Biochemist: A tryptophan on a helix of the target sits against both the framework and the loops of this nanobody. The target is a cytochrome c biogenesis protein from Pseudomonadota.

Its sequence is: MVLIDFWTWDCINCQHTLPHVRDWANKYQSQGLVVIGVHTPEYPWEKPLSSVKNAVNKWQLPYRVVADNNYKIWTAFGNQYWPAHYYFDAKGQLRYTAFGEGDYEKQEQVIQQLLKEARS

The starting nanobody is: EVQLVESGGGLVQPGGSLRLSCAASDYTFGISAMGWYRQAPGKGREFVAAITSRGTETYADSVKGRFTISRDNSKNTVYLQMNSLRAEDTAVYYCAAYESGFPLKEYWGQGTQVTVSS

The predicted pose of the binder on its target:
């Protein structure tokens, strides 16, 4: 199953969410959770790839992060929020979304359920 | 079209202080962020500091602890307090403003010279 995390490094709401996503990646990666961070900049100072790499290192993110400086991924998802989480099951179906910070207990329950379904 | 009016540049001794200001006008949508870039002779334009309408401040590492950005949202005016100035801070300082929208529209001032020399 896949979690897509739209974020940008200078966003305070994203910063509050990153420790939770990092902890889920560390906890569930061996069970089949794939986390992909999509760094879509809000402001120009977030665009330089070196600044994105520095933020990935600062937050110790253990998952792949792709740069979306041309907004192609953001636009393809129709996303409108930072942060935004999209939860896909093992069949590639979108099963849950979370926009903004918070609601972490529910999101972890979604991860657990979708991993259980993938084993069945 | 957004217009930017800058002031506050000049000549100062090392260790001295300057305060830059920049006001935005003629915007159709709100100004979501304002900031400062600088360009030294023979170098590219580099980020200095920015502040959002929500008050989030971002600084380049080279100026942290010495420069302070602030904003008066009622006037859409940004200020850069530059303390403990060094020779390497010598540059043309450009105000930038970011009008709300997707993508953000970026506007630039004409630049103001800051020279730090003994």
């Amino acid at each position: 199953m896949v979690l897509i995390d739209f974020w940008t490094w200078d966003c305070i709401n994203c910063q509050h969410t990153l420790p939770h996503v990092r902890d889920w990646a560390n906890k569930y990666q061996s069970q089949g959770l794939v986390v992909i961070g999509v760094h879509t900049p809000e402001y120009p100072w977030e665009k330089p790839l070196s600044s994105v790499k520095n933020a990935v290192n600062k937050w110790q993110l253990p998952y792949r992060v792709v740069a979306d400086n041309n907004y192609k991924i953001w636009t393809a998802f129709g996303n409108q929020y930072w942060p935004a989480h999209y939860y896909f099951d093992a069949k590639g179906q979108l099963r849950y979304t979370a926009f903004g910070e918070g609601d972490y207990e529910k999101q972890e329950q979604v991860i657990q359920q979708l991993l259980k379904e993938a084993r069945s | 079209e957004v217009q930017l009016v800058e002031s506050g540049g000049g000549l100062v001794q090392p260790g001295g202080s300057l305060r830059l200001s920049c006001a935005a006008s003629d915007y159709t949508f709100g100004i979501s962020a304002m900031g400062w870039y600088r360009q030294a002779p023979g170098k590219g334009r580099e980020f200095v500091a920015a502040i959002t309408s929500r008050g989030t401040e971002t600084y380049a590492d080279s100026v942290k602890g010495r420069f302070t950005i602030s904003r008066d949202n009622s006037k859409n005016t940004v200020y850069l307090q530059m303390n403990s100035l060094r020779a390497e801070d010598t540059a043309v300082y450009y105000c930038a403003a970011y009008e709300s929208g997707f993508p953000l529209k970026e506007y630039w001032g004409q630049g103001t010279q800051v020279t730090v020399s003994s």

How do they meet?

Structural biologist: Every structure and binding change here is computed, not measured. That tryptophan, target W45, touches binder F47, A50 and Y98. Binder A33, T52 and L104 rest against target Y43, binder F102 reaches target Y71 and W74, and binder T58 meets target W9 and D10.

Biochemist: Binder R54, in CDR2, has no steady partner on the target. Before I put R54Y on the order sheet, does it hurt predicted binding?

Structural biologist: No, it's predicted to help greatly. The tyrosine packs against target I12, binder A33 gains contact with target W45, and binder T56 and S100 gain hydrogen bonds to target D10 and E42, respectively. A ring on that hydrophobic side chain may settle the wider interface. This becomes the working design.

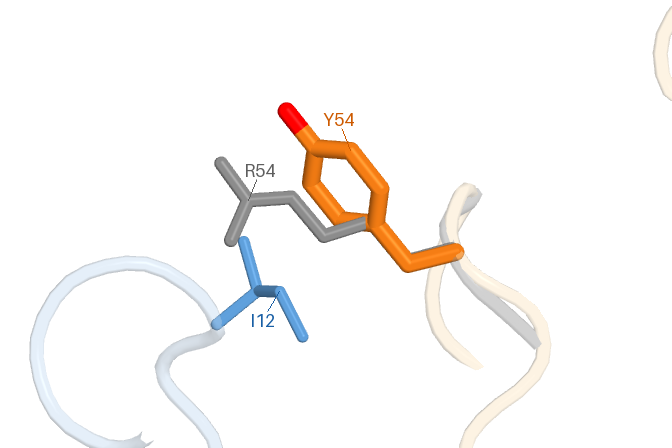
R54Y beside target I12, with the old binder overlaid on the new pose, the old side chain gray, the new one orange and the target blue. Here and below, any dashes link polar atoms that lie close in one sampled model; some don't hold up in repeat predictions, and the text doesn't count them.

Biochemist: Binder T58, also in CDR2, now lies against target W9 and W45. Assume T58K is introduced. Is binding predicted to drop?

Structural biologist: Yes, sharply. The variant can't be placed reliably on the target, so its contacts are unknown. A long, charged lysine probably fits poorly beside those tryptophans. T58 stays.

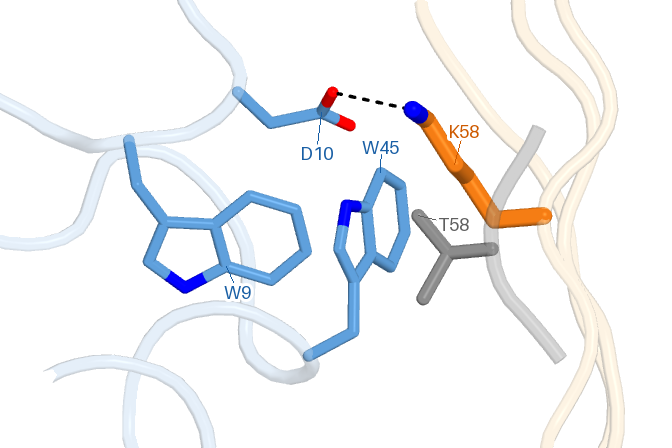
T58K with target W9, D10 and W45.

Biochemist: In CDR3, binder S100 hydrogen-bonds to target E42. Does S100A sacrifice binding strength?

Structural biologist: Yes, a great deal of predicted strength, and no trustworthy pose emerges. Alanine lacks only the hydroxyl, which suggests that the bond to the carboxylate matters. The serine stays.

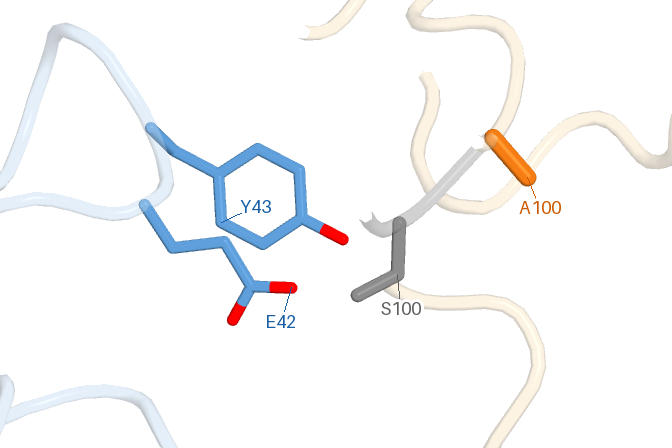
S100A with target E42 and Y43.

Biochemist: Binder T56, in CDR2, hydrogen-bonds to target D10. Is T56Y an upgrade or a downgrade?

Structural biologist: A large predicted downgrade. The tyrosine packs on target D10 and hydrogen-bonds to both D10 and Q15. However, binder A33 and T58 lose target W45, and binder S100 loses its bond to target E42. The bulky ring seems to make local contacts by displacing the binder elsewhere, so it isn't kept.

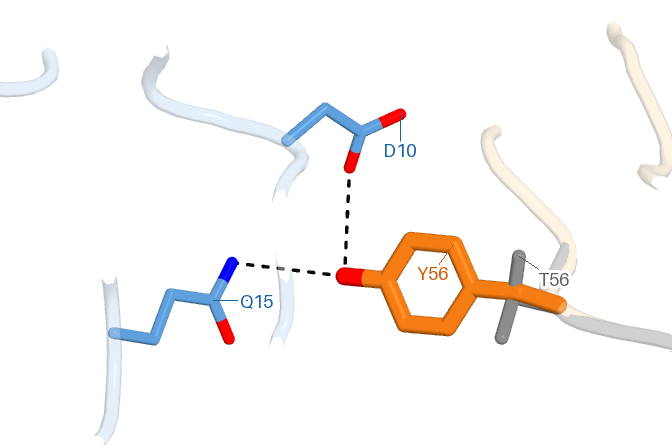
T56Y with target D10 and Q15, the old binder overlaid on the new pose.

Biochemist: Binder A33, in CDR1, sits against target Y43 and W45. Tell me whether A33F leaves binding better or worse than in the working design.

Structural biologist: Far worse, by prediction, with no dependable bound arrangement. Alanine probably lets those target rings come close, leaving no room for a phenyl group.

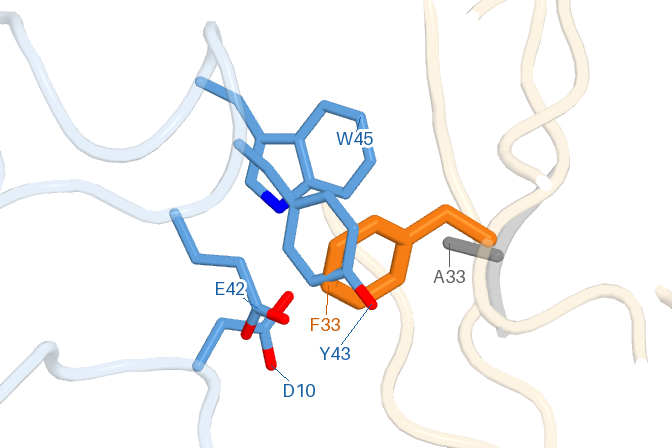
A33F overlaid on the earlier design's pose, with target D10, E42, Y43 and W45.

Biochemist: Binder F102, in CDR3, leans on target Y71 and W74. Before I order F102D, does it hurt binding?

Structural biologist: Yes, predicted binding suffers badly, and the binder's placement becomes uncertain. Aspartate likely pays to shed water against an aromatic patch that offers no opposite charge in return.

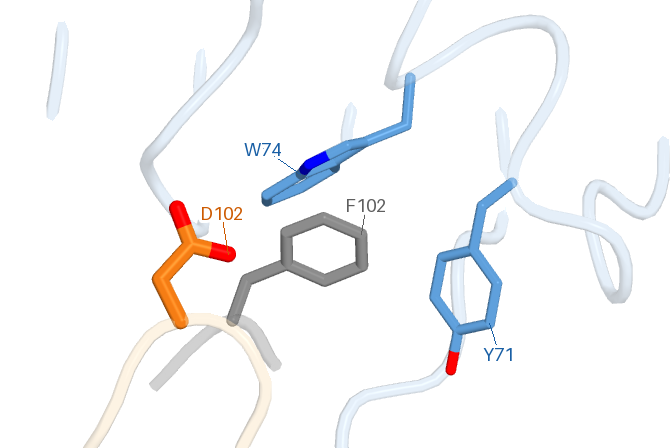
F102D with target Y71 and W74.

Biochemist: Further along CDR3, binder L104 touches target E42 and Y43. Does L104H give up binding strength?

Structural biologist: Yes, predicted strength falls. Histidine keeps those contacts and adds a hydrogen bond to target E42. But binder S100 loses its own bond to that glutamate, binder T56 loses its bond to target D10, and binder F102 leaves target W74. The new bond apparently doesn't repay those losses, and leucine stays.

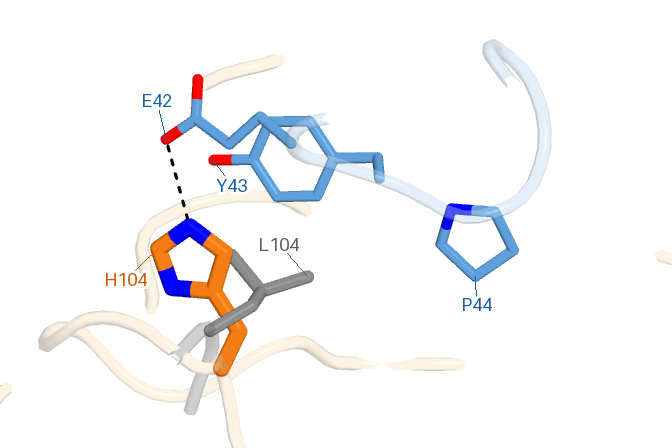
L104H with target E42, Y43 and P44.

Biochemist: Back to binder A33, against target Y43 and W45. Is the A33Y design an upgrade or a downgrade?

Structural biologist: A steep downgrade in the prediction, with no credible pose. As with phenylalanine, crowding is the likely cause, and an added hydroxyl wouldn't relieve it. Alanine remains.

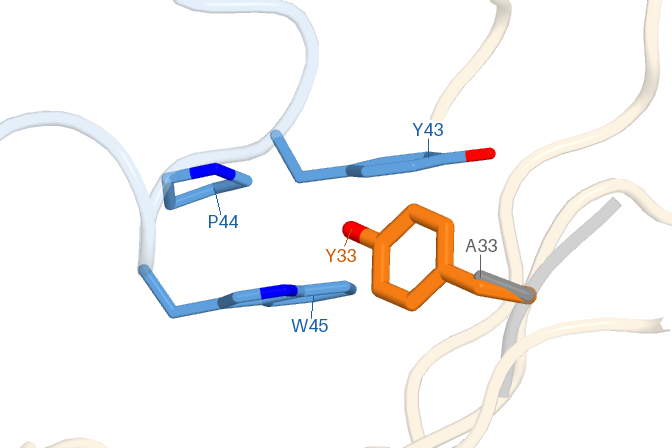
A33Y overlaid on the earlier design's pose, with target Y43, P44 and W45.

Biochemist: Take binder F102 again, on target Y71 and W74. Does F102V leave binding better or worse?

Structural biologist: Neither; predicted binding looks about equal. Valine keeps both partners and also touches target W82, while contacts elsewhere are both gained and lost. Set beside the aspartate result, this suggests the patch needs a hydrophobic partner but not necessarily a ring. The working design keeps phenylalanine.

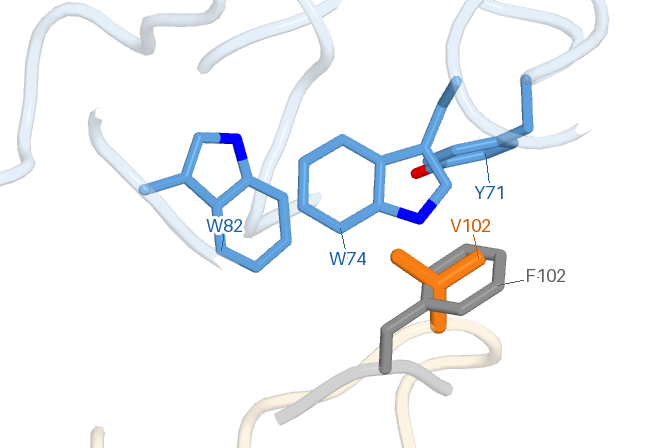
F102V with target Y71, W74 and W82.

Biochemist: Binder Y54 rests on target I12. Before Y54G goes on the order sheet, does it hurt binding?

Structural biologist: Yes, modelled binding suffers severely. Glycine makes no lasting target contact, and the bonds from binder T56 to target D10 and binder S100 to target E42 disappear. Both arrive with the tyrosine and leave with it, which supports the idea that packing here steadies the rest.

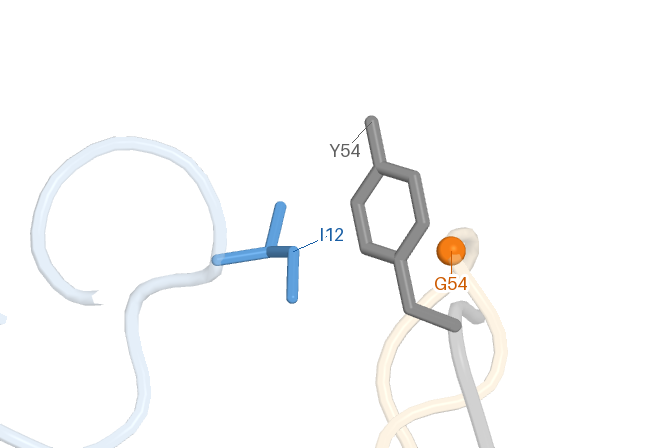
Y54G with target I12.

Biochemist: Binder T56 offers its hydrogen bond to target D10. Assume T56S is introduced. Is binding predicted to drop?

Structural biologist: No, it's predicted to rise. Serine keeps the same bond, so the contacts don't explain the gain. Dropping the methyl may ease the fit at a position where tyrosine seems too bulky. The working design now carries R54Y and T56S.

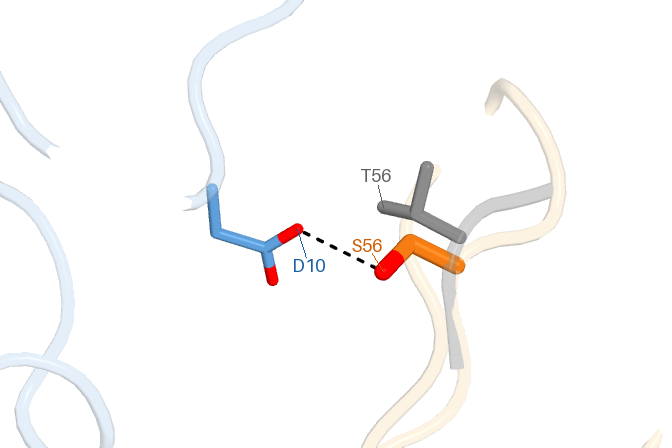
T56S with target D10.

Biochemist: Binder E99, in CDR3, has no consistent contact with the target. Does E99K sacrifice binding strength?

Structural biologist: No, predicted strength is preserved. Lysine finds no steady partner either, which is probably why reversing the charge matters so little, even with acidic residues in the site. The substitution isn't carried forward.

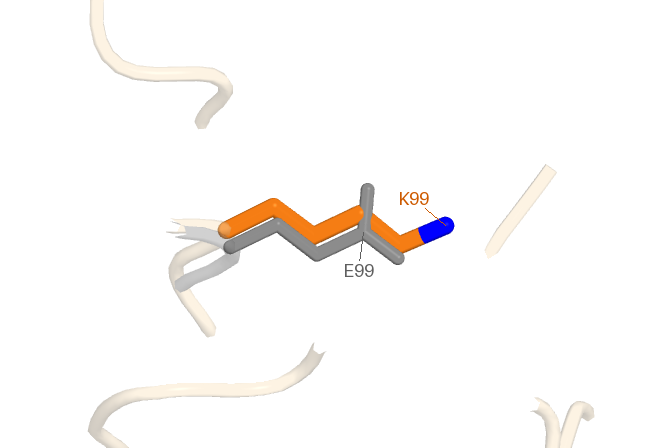
E99K, with no target residue near enough to draw.

Biochemist: Binder A50, in CDR2, lies against target W45. Is A50N an upgrade or a downgrade?

Structural biologist: A major predicted downgrade, and the complex can't be modelled with confidence. Asparagine is larger and more polar, and either property could disturb a close fit against the indole. A50 stays.

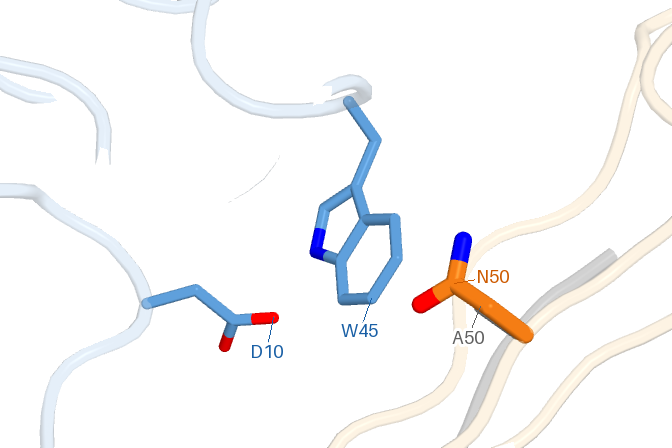
A50N with target D10 and W45.

Biochemist: Return to binder Y54 on target I12. Tell me whether Y54I binds better or worse than the working design.

Structural biologist: Worse, as predicted binding goes. Isoleucine still packs on target I12, so the contacts alone don't account for it. A broad, flat ring may cover that surface better than a branched aliphatic chain.

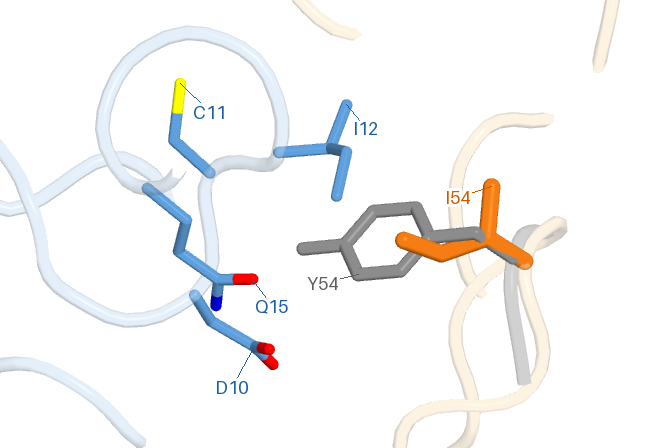
Y54I with target D10, C11, I12 and Q15.

Biochemist: Binder T52, in CDR2, now only grazes target D10. Before I order T52S, does it hurt binding?

Structural biologist: Yes, predicted binding suffers. Serine has no stable target contact, and a hydrogen bond that the working design makes from the binder's G101 backbone to target E42 is lost. Threonine's methyl may help hold the loops in place. The same exchange that helps at binder position 56 is costly here.

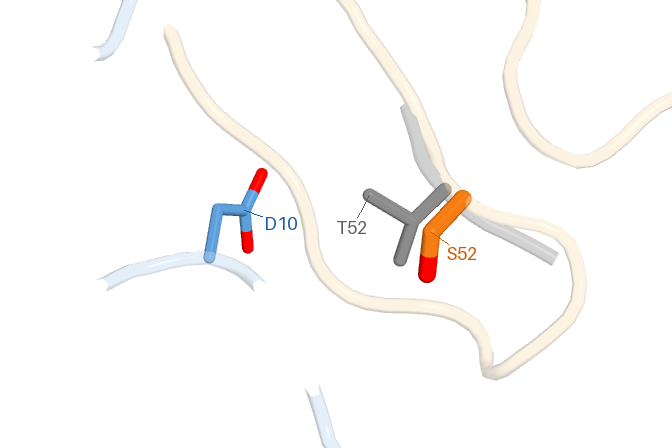
T52S with target D10.

Biochemist: With binder Y54 still against target I12, suppose Y54W is introduced. Is binding expected to drop?

Structural biologist: No, it's predicted to stay about level. Tryptophan touches target D10 and C11 as well as I12, but the wider reach brings no clear benefit. Either ring seems to supply the packing needed, and tyrosine stays.

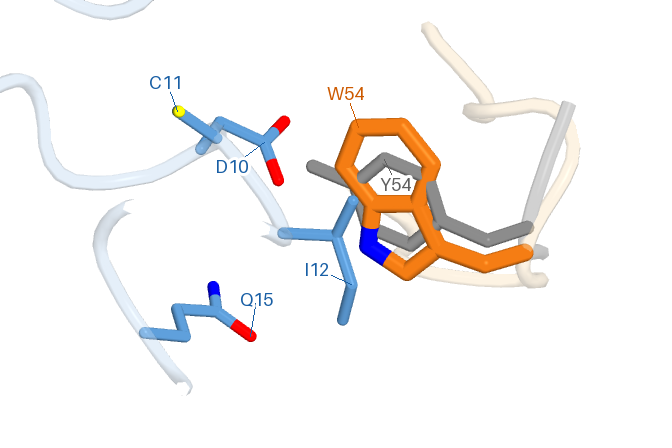
Y54W with target D10, C11, I12 and Q15.

Biochemist: Binder T52 has only that glancing contact with target D10. Does T52Y sacrifice binding strength?

Structural biologist: Yes, computed strength declines. Tyrosine packs on target D10, Y43 and W45 and hydrogen-bonds to D10 and W45. Yet binder S56 loses its bond to target D10, binder G101 loses its bond to target E42, and binder F102 loses the contact it now has with target W82. The ring probably pushes its neighbors out of position, so threonine stays.

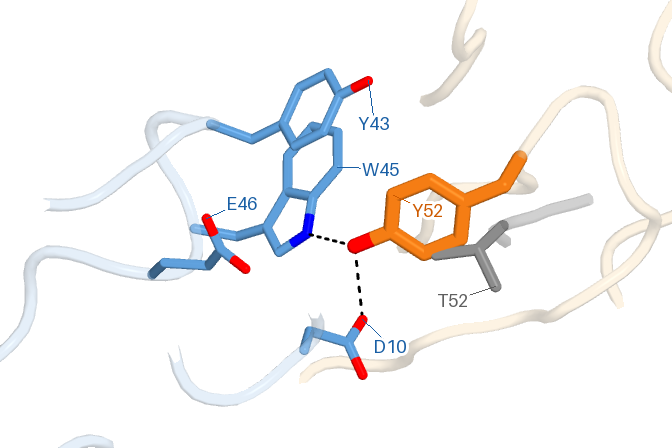
T52Y with target D10, Y43, W45 and E46.

Biochemist: Which design comes out best overall?

Structural biologist: The one with R54Y and T56S. It's predicted to bind far better than the start, with moderate confidence in the modelled interface.

Its sequence is: EVQLVESGGGLVQPGGSLRLSCAASDYTFGISAMGWYRQAPGKGREFVAAITSYGSETYADSVKGRFTISRDNSKNTVYLQMNSLRAEDTAVYYCAAYESGFPLKEYWGQGTQVTVSS

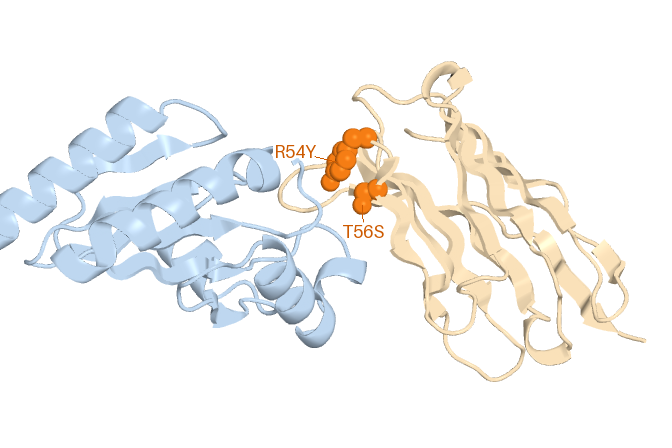
The whole final complex, with the target pale blue, the binder pale orange and the R54Y and T56S side chains as orange spheres.

Biochemist: So what does this target want from a binder?

Structural biologist: The predictions favor a close fit around target Y43 and W45, with alanine at binder positions 33 and 50, threonine at 58 and leucine at 104. Binder F47 and Y98 pack there too, though no substitution tests them. They also favor an aromatic ring at binder 54 over target I12, and a hydrophobic side chain at binder 102 against target Y71, W74 and W82.

For the target's acids, they favor small hydrogen-bond donors: binder S56 for target D10, and binder S100 with the G101 backbone for target E42. Threonine at binder 52 seems to support that arrangement.

They disfavor rings at binder 33, 52 and 56, charge at 58 and 102, and the more polar replacements at 50 and 104. Above all, they warn against adding a local contact at the expense of those already holding the interface together.